# Nanobody replacements against TrkA

The target was the Trk system potassium uptake protein TrkA from Micrococcaceae, possibly a single domain of it.

Target sequence: MDVAVSTPRLMTALVEEAVEVGDVVRLLTLQAGGATLVEYTVPEDHPVIGYRVDHVQWPTDTVLTAILRDGAPIAPSADVVLEGSDELFFITTIAGEDQIRALFA

Starting nanobody, numbered sequentially along the chain: QVQLQESGGGSVQAGGSLRLSCVASGSDNGRVATDWYRQAPGKQRELVAGIHKFAPPIYGDFVKGRFTISRDNAKNTVYLQMDSLKPEDTAVYYCAAWVPTSERKWKKYWGHGTQVTVSS

In silico complex, binder last:
């Protein structure tokens, strides 16, 4: 299988990820129209800081797939405590993006 | 300006109960999180309980089912019901709340604290 990540899509995702801390950024749209990969970078002064991953009510059609902290991947295990500047990665739906946005608003 | 006022503290014998209240004034209706902290003399402030729109209520490990946090949105009040109190629960209890500002920013406000004293 050829890896067919088009350069414009990759550049667009990187630019969007770099633009706004504290906003939901769509990185990829997964085929068949139902799912997206999105990112949310936790602001330094956000109420979620100090909460464990398993204590957050993530939207039902949403999976927290990874956390980046200081450039290193952290598995989103139940006992991981969220920190400012954590980059949270989700597989979700278009409706789930809005629910993530509302969750962190 | 948001102001938080704690009440309901006092002295009680071990095994007793108290209910703390945290009333917010001056806030818009956008308060997203309220926590109770406590600080005993010579110790660092520690989380007792939190109620947030993004999570079920949480409790510090030392609570072990003895305390219950709840919220009455109509009264802008968060309660901490403390049952089966122990002398080690003696501390000043502080209410803290996070309020969103006009952007992707939040501000944390603290109350003045209310003393809880549990005698053996």
């Amino acid at each position: 299988m050829d890896v067919a990540v088009s350069t414009p899509r990759l550049m667009t995702a990187l630019v969007e990820e770099a633009v706004e801390v504290g906003d939901v950024v769509r990185l990829l749209t997964l085929q068949a129209g139902g799912a997206t990969l999105v990112e949310y970078t936790v602001p330094e002064d956000h109420p979620v800081i100090g909460y464990r991953v398993d204590h957050v009510q993530w939207p039902t059609d949403t999976v927290l797939t990874a956390i980046l902290r200081d450039g290193a991947p952290i598995a989103p295990s139940a006992d991981v405590v969220l920190e400012g500047s954590d980059e949270l990665f989700f597989i979700t739906t278009i409706a789930g993006e809005d629910q993530i946005r509302a969750l962190f608003a | 300006q948001v102001q938080l006022q704690e009440s309901g503290g006092g002295s009680v014998q071990a095994g007793g109960s108290l209910r703390l209240s945290c009333v917010a004034s001056g806030s818009d209706n956008g308060r997203v999180a309220t926590d109770w902290y406590r600080q005993a003399p010579g110790k660092q402030r520690e989380l007792v309980a939190g109620i947030h729109k993004f999570a079920p209520p949480i409790y510090g490990d030392f609570v072990k089912g003895r305390f219950t946090i709840s919220r009455d949105n109509a009264k802008n009040t968060v309660y901490l019901q403390m049952d089966s109190l122990k002398p080690e629960d003696t501390a000043v209890y502080y209410c803290a709340a996070w309020v969103p500002t006009s952007e992707r920013k939040w501000k944390k406000y603290w109350g003045h604290g209310t003393q809880v004293t549990v005698s053996s």

All structures and binding effects here were computed rather than measured, and they may be mistaken.

## Ile51→Leu

Ile51→Leu, in the nanobody's CDR2, left predicted binding about the same. Neither this mutant nor the starting design could be placed reliably on the target, so there were no contacts to compare. The starting design remained the incumbent, the best design so far.

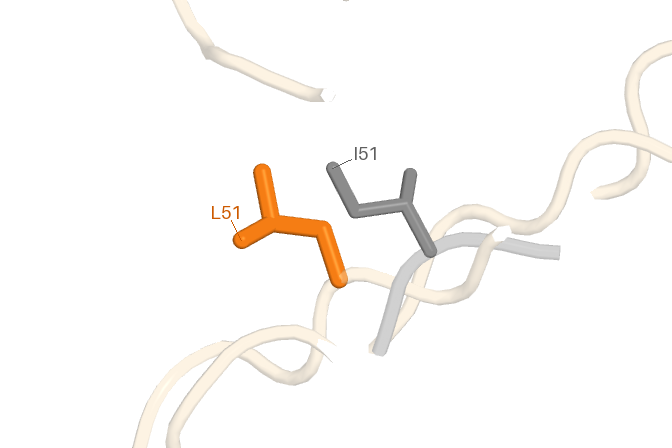
Ile51→Leu, with no target residue near enough to draw; close-ups show the old side chain in gray, the new in orange and target residues in blue. These views use one predicted model apiece and draw its polar contacts as dashes; the text follows the consensus of the predictions, so the two can differ.

## Ala55→Val + Ile58→Asp

Predicted affinity fell with Ala55→Val + Ile58→Asp. The pair added a branched side chain and a negative charge to CDR2, but the binding mode stayed uncertain and neither could be singled out as the cause. Both were dropped.

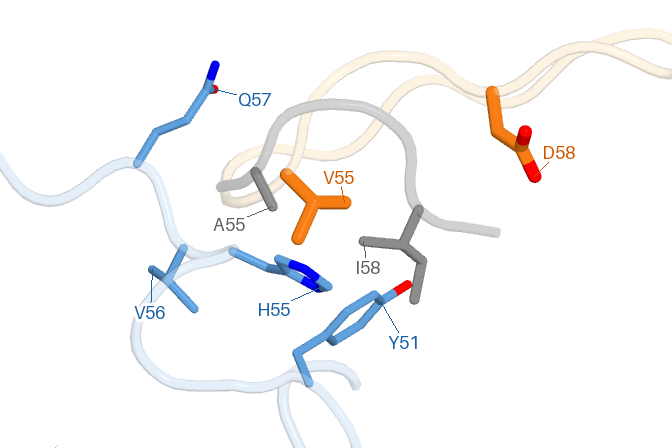
Ala55→Val + Ile58→Asp beside target Tyr51, His55, Val56 and Gln57.

## Phe54→Trp

Phe54→Trp made no real difference to predicted binding, although it did yield a well-defined complex. The larger CDR2 ring lay against target His46, Pro47, Val48, Tyr51, Val56 and Leu103, and the residue's backbone hydrogen-bonded to that of target Gln57. This largely nonpolar patch seemed able to accommodate an aromatic ring, but the incumbent kept its place.

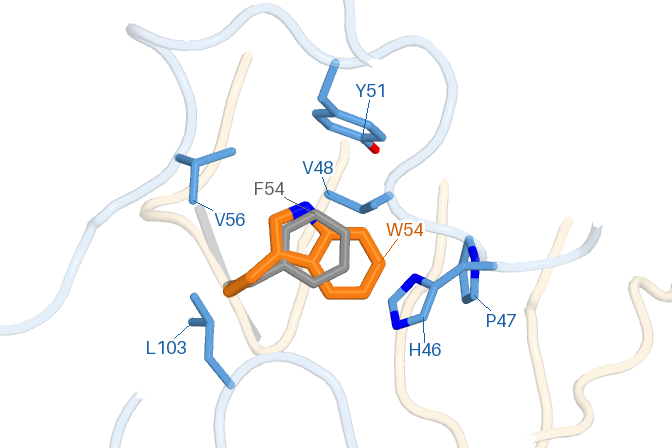
Phe54→Trp among target His46, Pro47, Val48, Tyr51, Val56 and Leu103.

## Phe54→Tyr

The modelled interaction was essentially unchanged by Phe54→Tyr. With a hydroxyl added to the ring, the nanobody's placement was still unresolved, and Phe54 stayed.

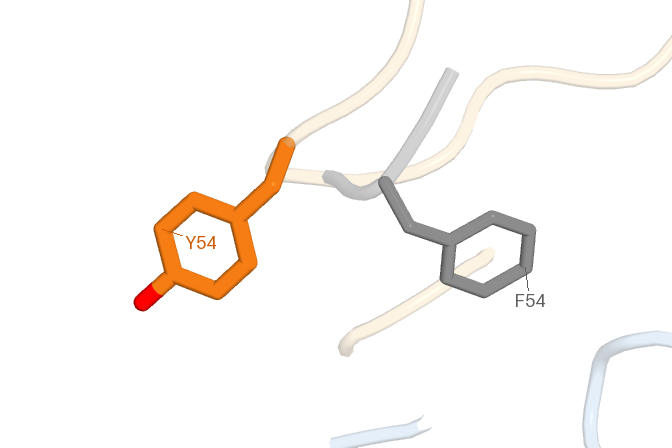
Phe54→Tyr, with the old binder laid onto the new pose and no target residue within drawing range.

## Gly50→Leu + His52→Leu + Phe54→Ile

Gly50→Leu + His52→Leu + Phe54→Ile gave a predicted loss. These replacements made CDR2 more aliphatic without settling it on the target. No dependable contacts explained the result, and the set was discarded.

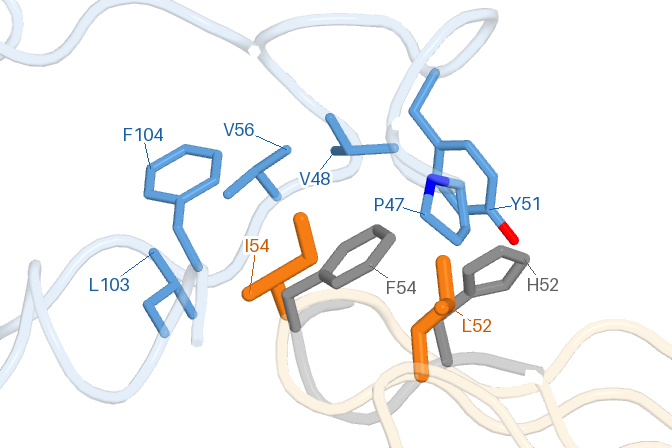
His52→Leu and Phe54→Ile with target Pro47, Val48, Tyr51, Val56, Leu103 and Phe104.

## Gly50→Arg

Predicted binding was weaker with Gly50→Arg. A long, charged side chain now stood where CDR2 had had none, but its surroundings at the interface could not be established. The nanobody kept Gly50.

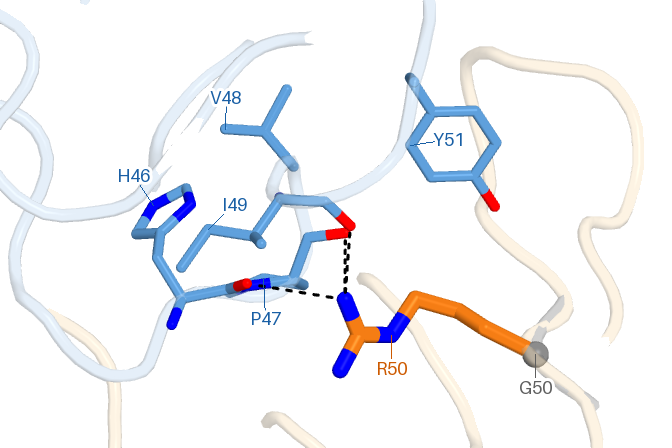
Gly50→Arg near target His46, Pro47, Val48, Ile49 and Tyr51, with the old binder laid onto the new pose.

## Asp35→Ser

With Asp35→Ser, the modelled interaction got weaker. The replacement removed a negative charge from CDR1, and in the absence of a trustworthy complex the cost went unexplained. Asp35 was retained.

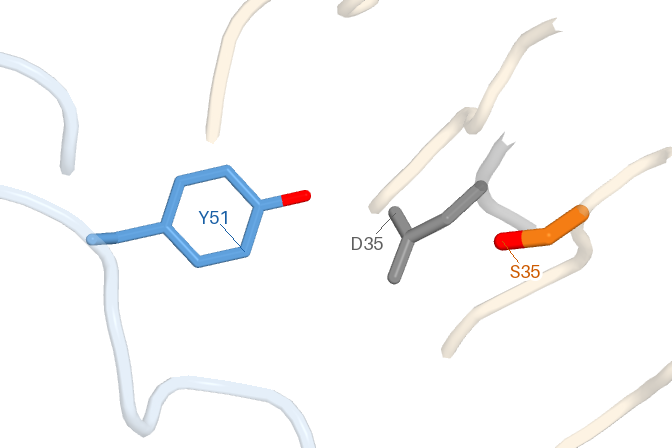
Asp35→Ser shown with target Tyr51.

## Pro56→Ala

Pro56→Ala held predicted affinity roughly level. Alanine frees the backbone from proline's ring, but that alone did not give CDR2 a defined position on the target. The incumbent stood.

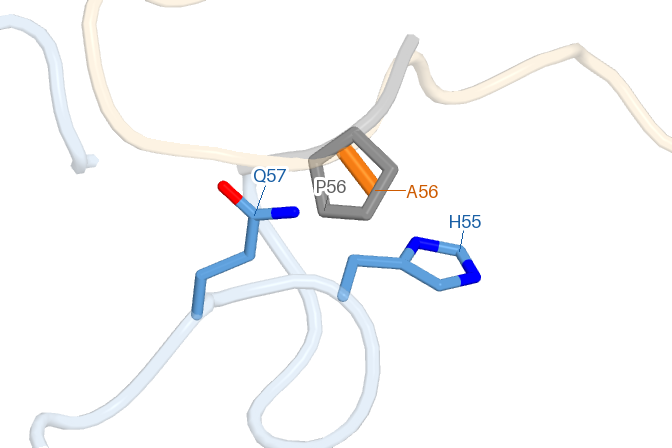
Pro56→Ala next to target His55 and Gln57.

## Pro56→Leu + Trp98→Leu

Pro56→Leu + Trp98→Leu lowered predicted affinity. The mutant lost both a CDR2 proline and a large CDR3 ring, and its docking remained uncertain. Their effects could not be separated, and neither was carried forward.

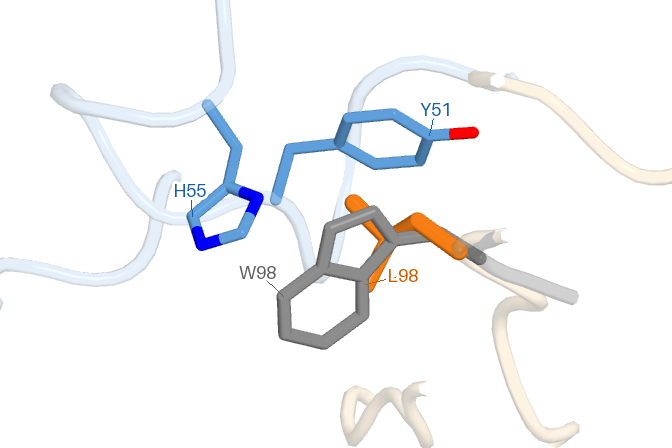
Trp98→Leu with target Tyr51 and His55, the old binder laid onto the new pose.

## Ile58→Arg

Ile58→Arg brought a predicted gain and became the incumbent. Where the starting design had lacked a credible binding mode, this mutant had one, with Arg58 in CDR2 lying against target Tyr51 and hydrogen-bonding to it. Arginine has a long stem and a flat polar tip, which probably suited a partner with both a ring and a hydroxyl.

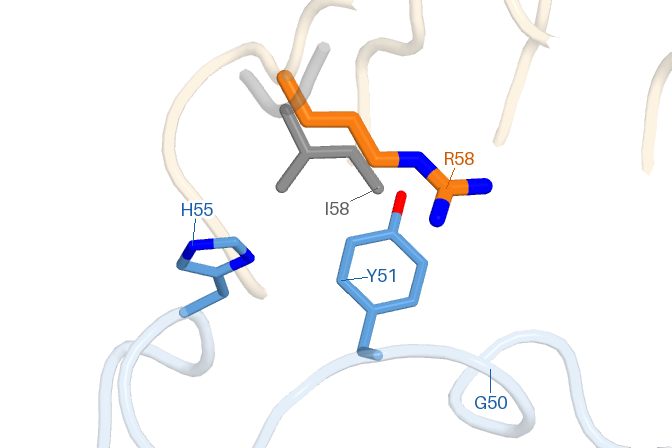
Ile58→Arg beside target Gly50, Tyr51 and His55.

## Phe54→Tyr in the Arg58 background

This time Phe54→Tyr made predicted binding much weaker. In the incumbent, Phe54 rested on target Pro47, Val48, Tyr51 and Leu103 and shared a backbone hydrogen bond with target Gln57. The mutant no longer docked convincingly and was rejected.

A hydroxyl may have been costly to bury in that nonpolar patch. The same replacement had been neutral in the starting design, perhaps because there had been no settled interface to disrupt.

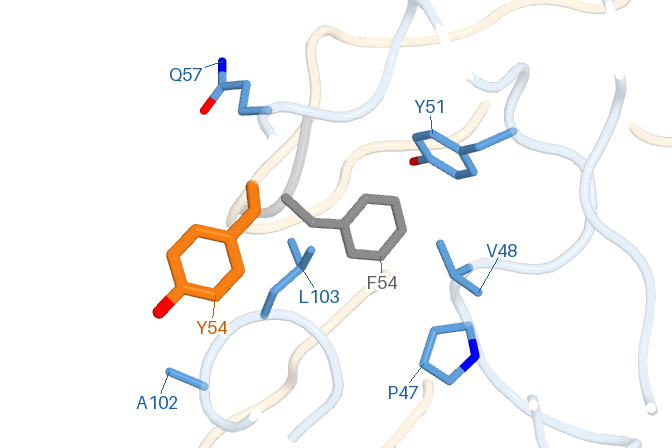
Phe54→Tyr among target Pro47, Val48, Tyr51, Gln57, Ala102 and Leu103.

## Pro56→Leu + Trp106→Phe

The modelled interaction got stronger with Pro56→Leu + Trp106→Phe, and both were carried forward. The nanobody's Pro56 had touched target Gln57, whereas Leu56 leaned on target His55 and formed a backbone hydrogen bond with it. In CDR3, Phe106 kept the tryptophan's contacts with target His46, Pro47 and Ala105.

Other CDR2 contacts shifted. The backbones of nanobody Ile51 and His52 gained hydrogen bonds to target Tyr51, and nanobody Ala55 reached target Val56, while Phe54 left target Pro47, Val48 and Tyr51. Removing proline makes a backbone NH available and may have helped the loop settle. However, Leu56 had also been part of an earlier predicted loss, and neither replacement was tested alone.

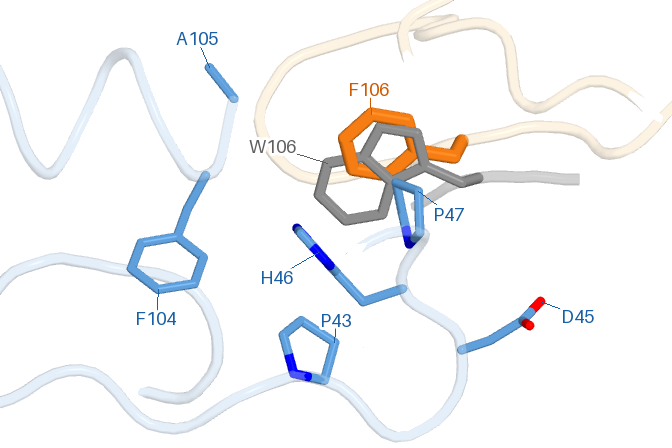
Trp106→Phe with target Pro43, Asp45, His46, Pro47, Phe104 and Ala105.

## His52→Met

Predicted affinity rose with His52→Met, making this mutant the incumbent. In CDR2, His52 had contacted target Pro47 and Tyr51, with a backbone hydrogen bond to the latter. Met52 gave up that bond and Pro47, and lay against target Val48 and Tyr51. Elsewhere, nanobody Ala33 met target Pro47, and the Phe106 backbone hydrogen-bonded to target Asp45.

Flexible, nonpolar methionine plausibly fitted this patch better than histidine. Hydrophobicity alone was not shown to be enough, since leucine here had been tried only within an unfavorable combination.

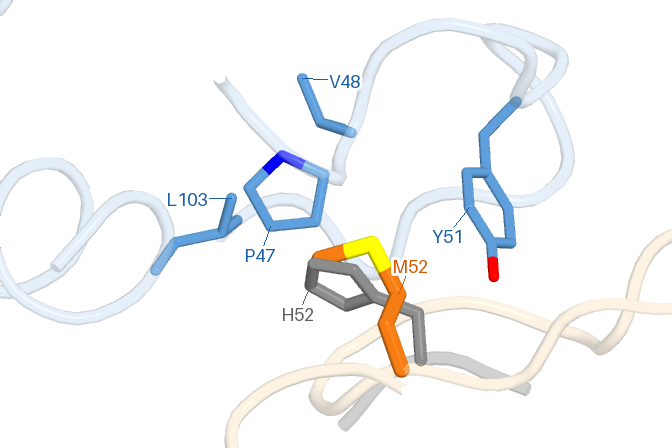
His52→Met near target Pro47, Val48, Tyr51 and Leu103.

## Phe106→Tyr

Phe106→Tyr resulted in weaker predicted binding. Like phenylalanine, Tyr106 contacted target His46, Pro47 and Ala105 and bonded through its backbone to target Asp45. It also added hydrogen bonds to target His46 and to the backbones of target Phe104 and Ala105.

The contacts therefore did not explain the loss, though the new bonds may not have repaid the cost of stripping water from the hydroxyl. Phe106 stayed.

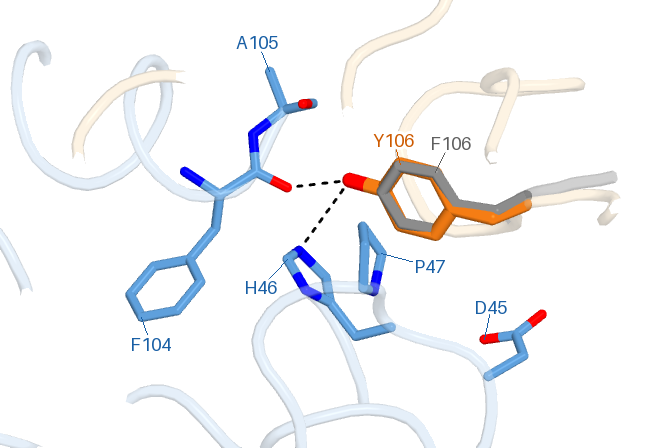
Phe106→Tyr against target Asp45, His46, Pro47, Phe104 and Ala105.

## Gly50→Arg in the Met52 background

Gly50→Arg again produced a predicted loss and was set aside. The nanobody's Gly50 had only grazed target Tyr51, while Arg50 pressed against it and hydrogen-bonded to the backbone of target Pro47. Met52 also picked up target Pro47.

In exchange, nanobody Ile51 lost its backbone hydrogen bond to target Tyr51, and nanobody Ala55 came away from target Val56. The added bulk may have disturbed the seating of CDR2, a reading consistent with the predicted losses of all the mutants that enlarged this position.

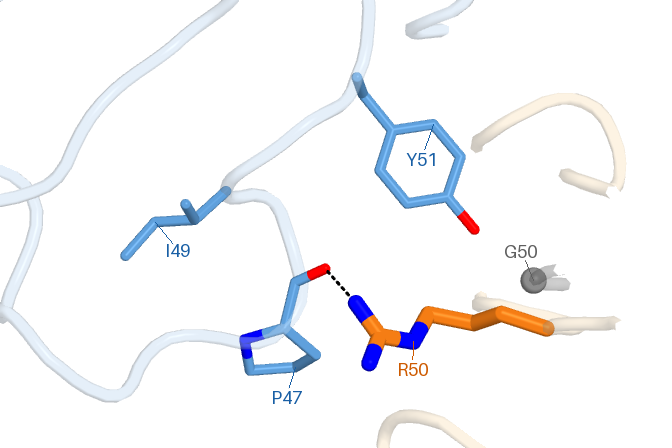
Gly50→Arg beside target Pro47, Ile49 and Tyr51.

## Val32→Lys + Trp98→His + Lys105→Arg

Predicted binding was stronger with Val32→Lys + Trp98→His + Lys105→Arg, and the mutant took over as incumbent. In CDR1, Val32 had just brushed target Pro47 and Ala105. The longer Lys32 lay along both and hydrogen-bonded to the backbones of target Leu103 and Ala105, at the end of a helix where exposed carbonyls often welcome a positive charge.

In CDR3, His98 preserved the tryptophan's contact with target Pro47. The nanobody's Lys105 had scarcely reached target Asp45, but Arg105 rested against it and formed a salt bridge. The new polar contacts offered a plausible explanation, though no individual replacement could be credited.

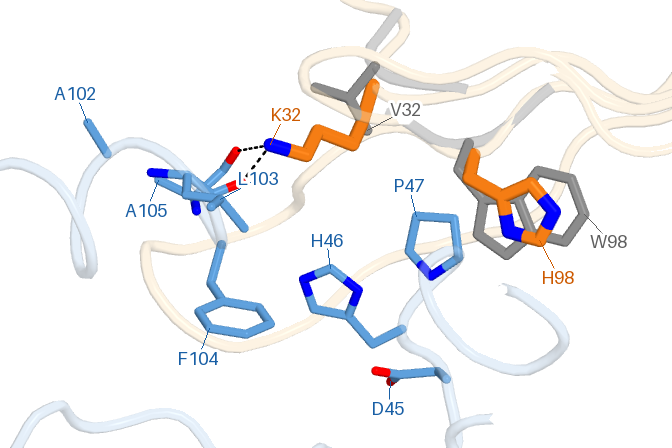
Val32→Lys and Trp98→His with target Asp45, His46, Pro47, Ala102, Leu103, Phe104 and Ala105.

## Arg104→Gly

Arg104→Gly left predicted affinity about where it was. The nanobody's Arg104, in CDR3, had formed salt bridges with target Glu20 and Asp23 and contacted target Gly22 and Asp23. Glycine kept only a faint touch on target Gly22 and Pro43. The bridges apparently contributed little net benefit, as can happen when water competes for charged groups. The incumbent, with Arg104, was retained.

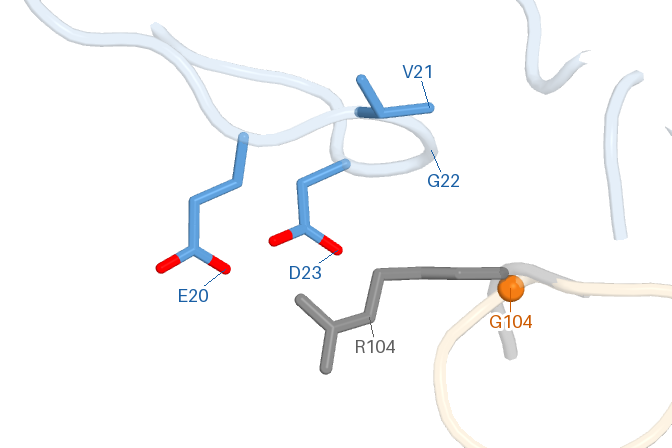
Arg104→Gly near target Glu20, Val21, Gly22 and Asp23.

## Arg58→Tyr

Predicted affinity fell sharply with Arg58→Tyr, which was not kept. Arg58 had spanned target Gly50 and Tyr51, while Tyr58 contacted only Tyr51. Nanobody Arg104 also shifted its packing from target Asp23 to Glu20.

These modest changes did not fully account for so large a loss. Arginine's reach or charge may have mattered, which would also fit its advantage over isoleucine and the predicted loss of the pair containing Asp58.

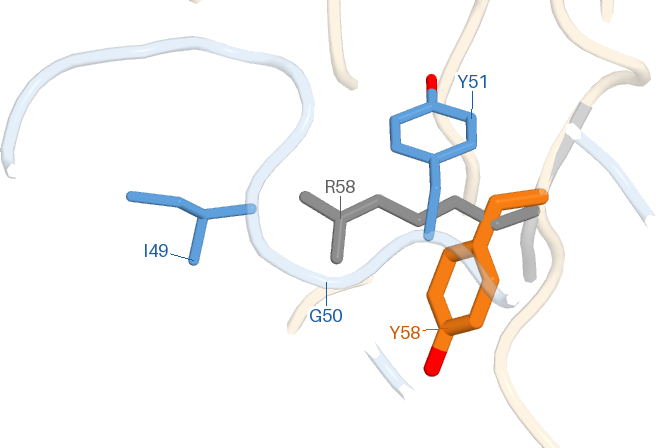
Arg58→Tyr beside target Ile49, Gly50 and Tyr51.

## The resulting design

The best design overall carried Val32→Lys + His52→Met + Pro56→Leu + Ile58→Arg + Trp98→His + Lys105→Arg + Trp106→Phe. Its predicted binding was far stronger than that of the starting nanobody, and its interface was modelled with confidence.

Final sequence: QVQLQESGGGSVQAGGSLRLSCVASGSDNGRKATDWYRQAPGKQRELVAGIMKFALPRYGDFVKGRFTISRDNAKNTVYLQMDSLKPEDTAVYYCAAHVPTSERRFKKYWGHGTQVTVSS

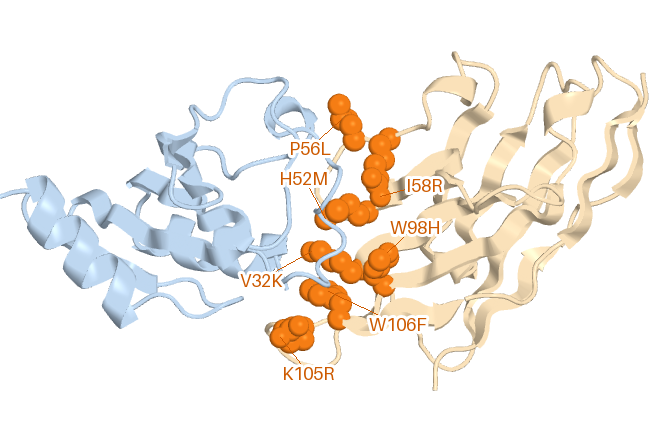
The whole final complex, with the target in pale blue, the binder in pale orange and side chains that differ from the start as orange spheres.

## What the predictions favored for TrkA

The modelled interface centered on the target loop from Asp45 to Tyr51. Target Tyr51 was met by nanobody Met52, Ala55 and Arg58 and by the backbones of nanobody Gly50 and Ile51. Target Pro47 was covered by nanobody Lys32, Ala33, His98 and Phe106. Alongside, the backbones of nanobody Phe54 and Leu56 paired with those of target Gln57 and His55, respectively.

The clearest preferences on the nanobody were arginine at 58, flexible nonpolar methionine at 52, glycine at 50, and phenylalanine over tyrosine at 54 and 106. Leu56, His98, Lys32 at the target's helix end and Arg105 opposite target Asp45 were favored only as parts of combinations. The salt bridges from nanobody Arg104 appeared dispensable.

The predictions argued against bulk at nanobody position 50, ring hydroxyls at 54 or 106, and tyrosine in place of Arg58. Removing nanobody Asp35 was also disfavored, though only tested before the interface was defined. Extra hydrogen bonds alone were not a reliable route to stronger predicted binding.